Substitutions in a nanobody modelled against ribosome maturation factor RimM

The target was ribosome maturation factor RimM from a Chloroflexota bacterium.

Target sequence: MSSSTSKPTSEPLAVARVMGVRGLKGDLRVMSLTDAPERLSVGELVVVEGETAPREILEAGIAKHGPVLRLVGITDRDEASSLIGRHLMAPEPPDDLPAGTYWWHELEGLEVITTNGRAIGLLEEVFRVGSNEVYRVVGSDGEVLVPSLQSIVVKIDVTAGQMTIHDPAEWLEEV

Starting nanobody, numbered sequentially: DVQLVESGGGLVQPGGSLRLSCAASESLSSKGSFAWYRQGPGEQRELVAVIIGRIFTLYADSVKGRFTISRDNAKNMVYLLMSNLRPEDTAVYYCNRNRDSPWGQGTQVTVSS

All structures and binding outcomes described here were computed, and none was measured.

The first variant carried p.Arg54Gln in CDR2, where the arginine made a backbone-to-backbone hydrogen bond with target Leu172 and rested against target Glu173. It ranked level with the starting design, which remained the incumbent. Glutamine kept both contacts, as suits a bond that needs no particular side chain. The pose shifted, bringing binder Leu47 onto target Val129 and binder Phe56 off target Pro147.

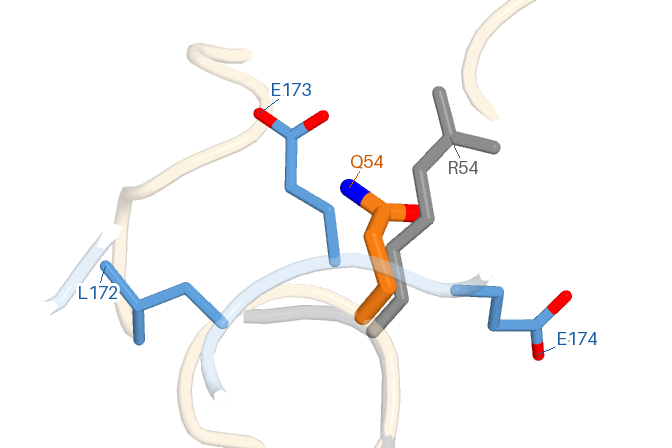
Substitution p.Arg54Gln beside target Leu172, Glu173 and Glu174, with the old side chain gray, the new one orange and target residues blue. Each close-up shows one of several predicted models, with close polar atoms joined by dashes; the text goes by what most predictions agree on, which may be fewer bonds.

Next came p.Lys31Arg + p.Phe56Ile. In CDR1, Lys31 had touched target Leu172, while Phe56 in CDR2 lay against target Pro147, Leu149, Ile152 and Trp171. The pair ranked better and became the incumbent. Arg31 added contact with target Ala169 and a salt bridge to Glu173, whereas the smaller Ile56 retained only target Pro147 and Trp171. Binder Leu47 also reached target Val129. The charge pairing may have outweighed the lost packing, although neither substitution was tested alone.

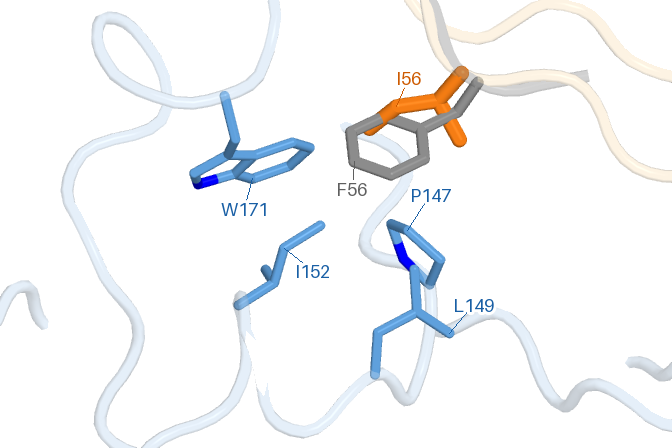
Substitution p.Phe56Ile with target Pro147, Leu149, Ile152 and Trp171.

The variant p.Ser30Phe + p.Ser33Gly + p.Leu58Asp altered a hydrogen-bond partner of target Glu173 (Ser30), a neighbour of target Leu145 (Ser33) and a CDR2 residue lying on target Val129 and Asn132 (Leu58). It ranked far lower and was discarded. No reliable pose emerged. Placing a carboxylate against valine was a plausible cost, but the three effects could not be separated.

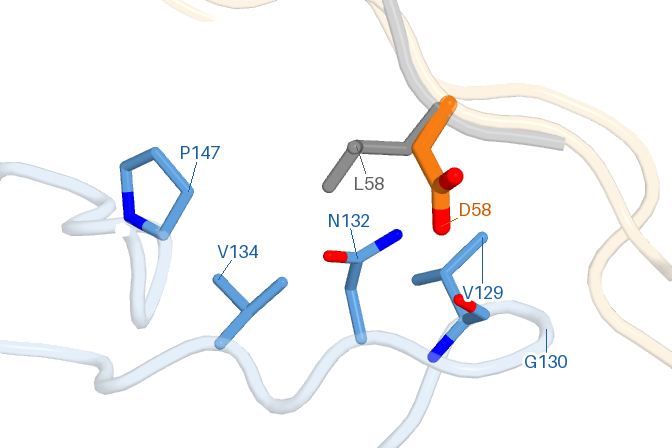
Substitution p.Leu58Asp, overlaid on the earlier pose, with target Val129, Gly130, Asn132, Val134 and Pro147.

The substitution p.Arg54Gln was then applied to the incumbent, in which Arg54 held only its backbone bond to target Leu172. This time it gave a predicted gain and was kept. Gln54 preserved the bond and restored packing against target Glu173. It probably helped here because it recovered a contact that the starting design had already possessed.

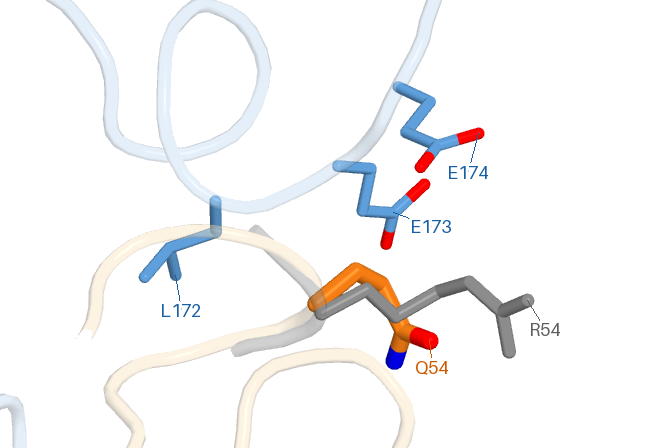
Substitution p.Arg54Gln with target Leu172, Glu173 and Glu174.

In p.Ile52Tyr, the residue replaced was a CDR2 isoleucine seated on target Leu145 and Pro147. A large predicted loss followed, and the isoleucine stayed. The variant could not be placed with confidence, which suggested that this nonpolar site lacked room for a long, rigid phenol.

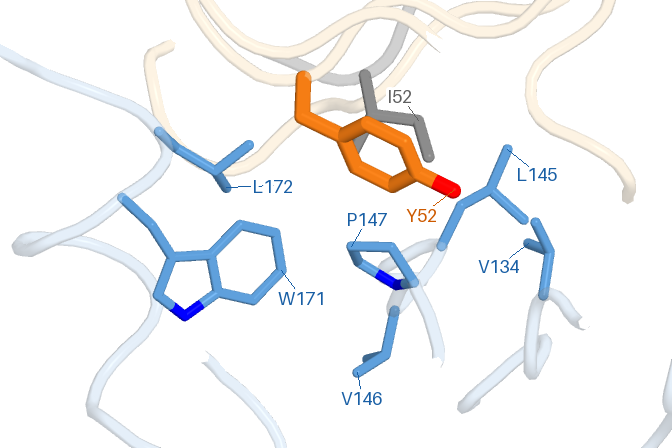
Substitution p.Ile52Tyr among target Val134, Leu145, Val146, Pro147, Trp171 and Leu172.

The pair p.Gln54Leu + p.Ile55Glu changed the CDR2 residues that met target Leu172 and Glu173 (Gln54) and target Glu174 (Ile55). The ranking was essentially unchanged, as was the incumbent. Leu54 reproduced the glutamine's contacts, again indicating tolerance there. Glu55 touched target Val175 instead of Glu174, perhaps avoiding the like charge, and binder Ser30 lost its hydrogen bond to target Glu173.

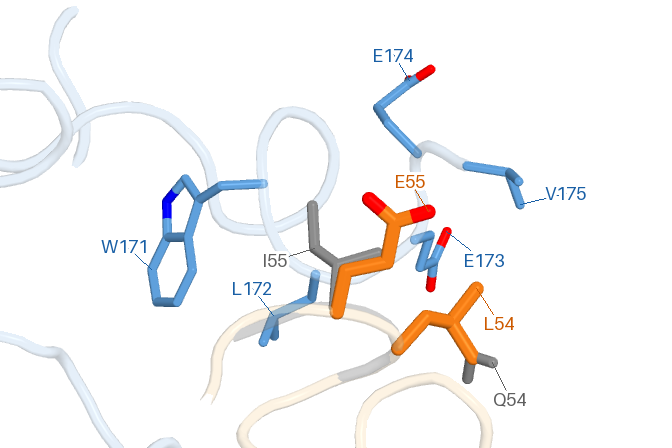
Substitutions p.Gln54Leu + p.Ile55Glu along target Trp171 to Val175.

With p.Ile55Arg, the isoleucine lying against target Glu174 was replaced on its own. This variant ranked higher and took over as incumbent. Arg55 packed against target Glu174 and Val175, forming a salt bridge with the former and a hydrogen bond to the backbone of the latter. Binder Gln54 also reached target Val175. A long cationic side chain apparently complemented the acidic end of the target chain as isoleucine and glutamate could not.

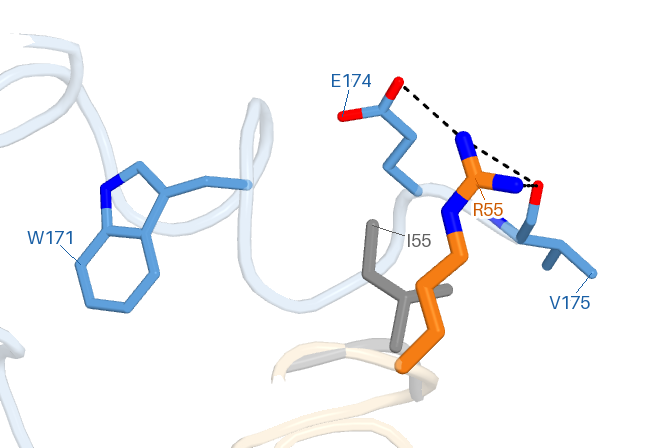
Substitution p.Ile55Arg with target Trp171, Glu174 and Val175.

The variant p.Ser33Ala + p.Arg99Pro + p.Asp100Ser combined the CDR1 serine on target Leu145 with two CDR3 residues: Arg99, salt-bridged to target Glu125, and Asp100, which grazed target Arg136. It ranked worse and was set aside. Ala33 still touched target Leu145, but Pro99 only brushed target Arg136 and Ser100 made no lasting contact. Farther away, binder Arg55 lost its packing and salt bridge with target Glu174, and binder Gln54 moved from target Val175 to Glu174. Either lost salt bridge could have contributed.

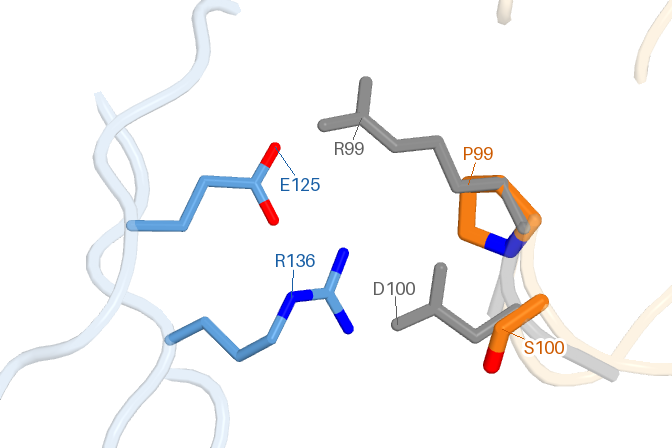
Substitutions p.Arg99Pro + p.Asp100Ser with target Glu125 and Arg136.

Tested alone, p.Ser33Ala removed just the hydroxyl from the residue beside target Leu145. It too ranked below the incumbent and was dropped. The local contact survived, yet the same changes recurred at binder Gln54 and Arg55, including the broken salt bridge. Alanine was therefore sufficient for a predicted loss without the CDR3 substitutions, though the contacts did not explain how its effect reached CDR2.

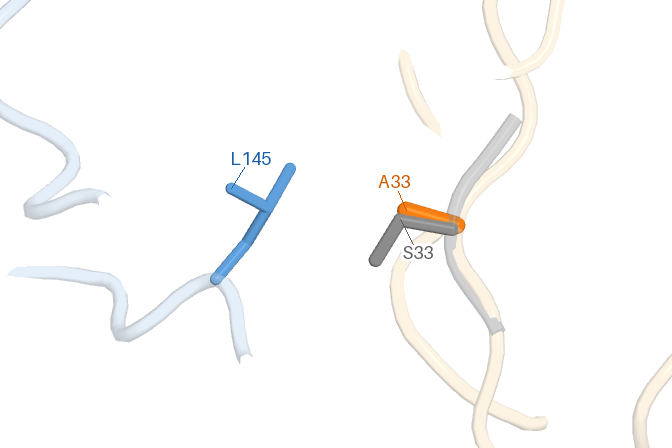
Substitution p.Ser33Ala beside target Leu145.

In p.Ser30His + p.Gly53Ser + p.Asp100Glu, all the original residues made only marginal contact: Ser30 with target Leu172 and Glu173, Gly53 with target Leu172, and Asp100 with target Arg136. The predicted loss was large, and the incumbent stood. His30 found no stable partner, and Glu100 approached the like-charged target Glu143. Ser53 touched target Leu172 and bonded to the Trp171 backbone, but binder Gln54 lost its backbone bond and its packing on target Glu173 and Val175. Both repulsion and displacement of CDR2 were possible causes.

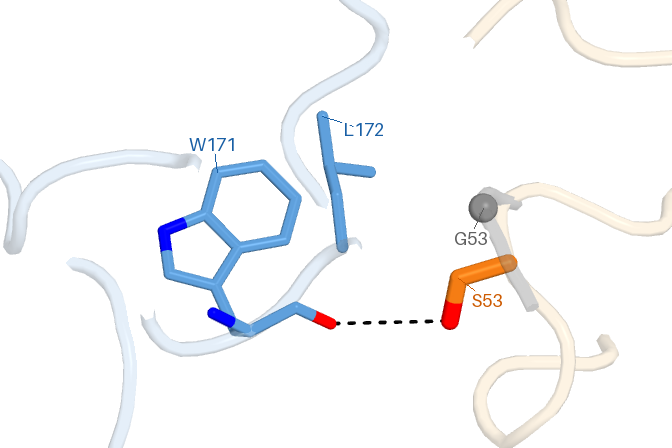
Substitution p.Gly53Ser with target Trp171 and Leu172.

The variant p.Arg31Tyr + p.Ser33Lys + p.Leu58Ala replaced the arginine that contacted target Ala169 and Leu172 and paired with Glu173, the serine on target Leu145, and the leucine on target Val129 and Asn132. It ranked much worse and was not retained. No dependable pose was obtained. Removing a charge partner, putting lysine beside leucine and shortening a hydrophobic side chain could each have been costly.

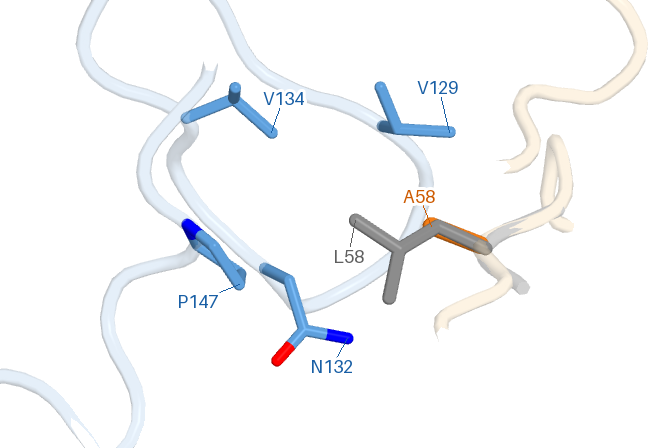
Substitution p.Leu58Ala, overlaid on the earlier pose, with target Val129, Asn132, Val134 and Pro147.

The pair p.Arg31Ile + p.Ile52Val changed the same salt-bridging arginine and trimmed the isoleucine on target Leu145 and Pro147. This design also fell far below the incumbent and was abandoned. Val52 kept both partners, but Ile31 touched only target Leu172. Binder Arg55 lost its salt bridge too, and binder Gln54 left target Val175. Lost pairing with target Glu173 and Glu174 seemed the likelier cause, although a cost from valine was not excluded.

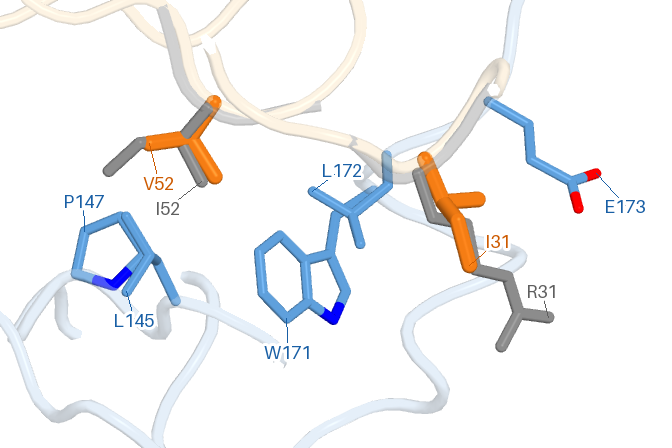
Substitutions p.Arg31Ile + p.Ile52Val, with the old binder overlaid on the new pose, near target Leu145, Pro147, Trp171, Leu172 and Glu173.

The single substitution p.Gly53Tyr put a ring where glycine had scarcely reached target Leu172. It ranked far lower, so glycine remained. Tyr53 packed against target Pro168 and Trp171, and binder Arg55 bonded to the target Trp171 backbone. However, the pose moved, and binder Arg31 lost target Ala169, Leu172 and its salt bridge to Glu173. As with serine, a side chain here seemed to gain contacts at the expense of more valuable ones.

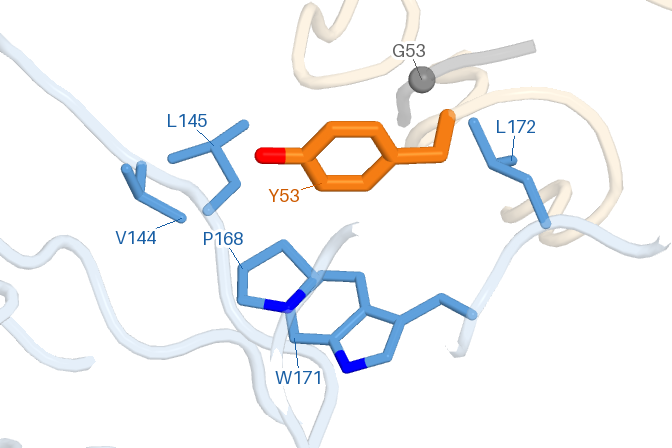
Substitution p.Gly53Tyr among target Val144, Leu145, Pro168, Trp171 and Leu172.

In CDR3, p.Ser101Gly altered a residue with no persistent target contact. There was neither a predicted gain nor a loss, and the incumbent was retained. Glycine likewise stayed clear of the target, which probably explained the indifference, although binder Arg99 newly touched target Phe127.

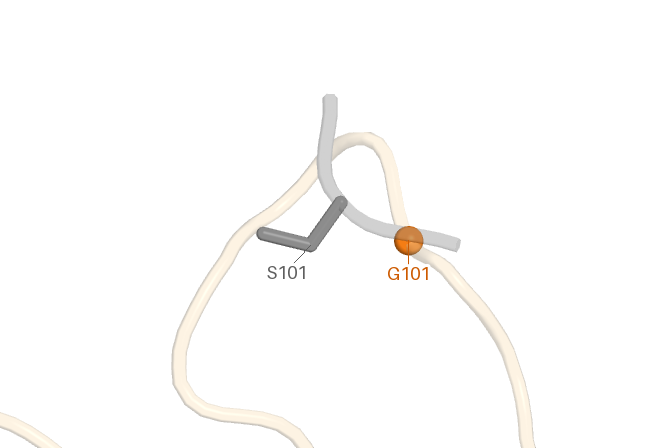
Substitution p.Ser101Gly, with no target residue near enough to be drawn.

The variant p.Ser30Arg + p.Asn98Trp + p.Arg99Pro replaced Ser30, at the fringe of target Leu172 and Glu173; Asn98 in CDR3, in slight contact with target Glu143; and Arg99, the salt-bridge partner of target Glu125. It ranked better and became the incumbent. Arg30 bonded to the backbone of target Glu173, Trp98 spread across target Phe127, Val129, Val134 and Leu145, and Pro99 lay against Phe127. In the shifted pose, binder Ile52 gained target Val134, while binder Arg31 and Ser33 left target Ala169 and Leu145, respectively. Covering the hydrophobic strands plausibly compensated for the lost salt bridge, but no substitution was isolated.

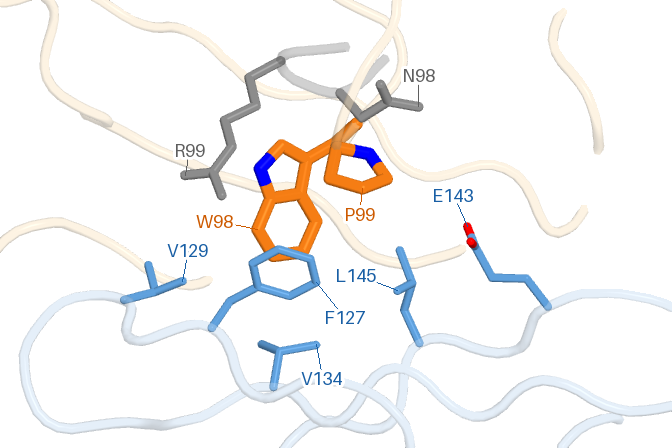
Substitutions p.Asn98Trp + p.Arg99Pro, with the old binder overlaid on the new pose, near target Phe127, Val129, Val134, Glu143 and Leu145.

This design was the best overall, ranking far above the start with a confidently predicted interface. It carried p.Ser30Arg + p.Lys31Arg + p.Arg54Gln + p.Ile55Arg + p.Phe56Ile + p.Asn98Trp + p.Arg99Pro.

Final sequence: DVQLVESGGGLVQPGGSLRLSCAASESLSRRGSFAWYRQGPGEQRELVAVIIGQRITLYADSVKGRFTISRDNAKNMVYLLMSNLRPEDTAVYYCNRWPDSPWGQGTQVTVSS

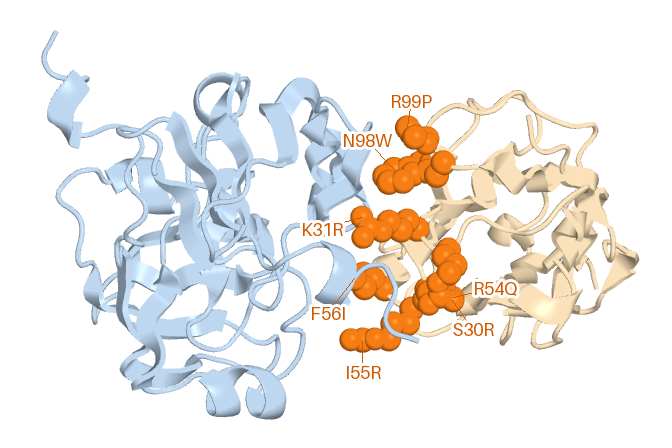
The final complex, with the target pale blue, the binder pale orange and side chains differing from the start as orange spheres.

Taken together, the predictions favored a binder that engaged two surfaces of RimM. The acidic end of the target, Leu172 to Val175, suited arginines at binder positions 31 and 55, paired with target Glu173 and Glu174. Between them, Gln54 supplied a backbone bond to target Leu172, with some freedom of side chain. The hydrophobic surface formed by target Phe127, Val129, Val134, Leu145, Pro147 and Trp171 suited aliphatic residues at binder positions 47, 50, 52, 56 and 58, together with Trp98. The support for Trp98, Pro99, Arg30, Arg31 and Ile56 came from combined substitutions.

The predictions disfavored tyrosine at binder position 52 or 53 and alanine in place of Ser33. Less directly, they argued against even serine at position 53, replacing Arg31 or Leu58, and placing an acidic residue near target Glu143. New contacts were generally a poor exchange when they disturbed the binder's hold on target Leu172, Glu173 and Glu174.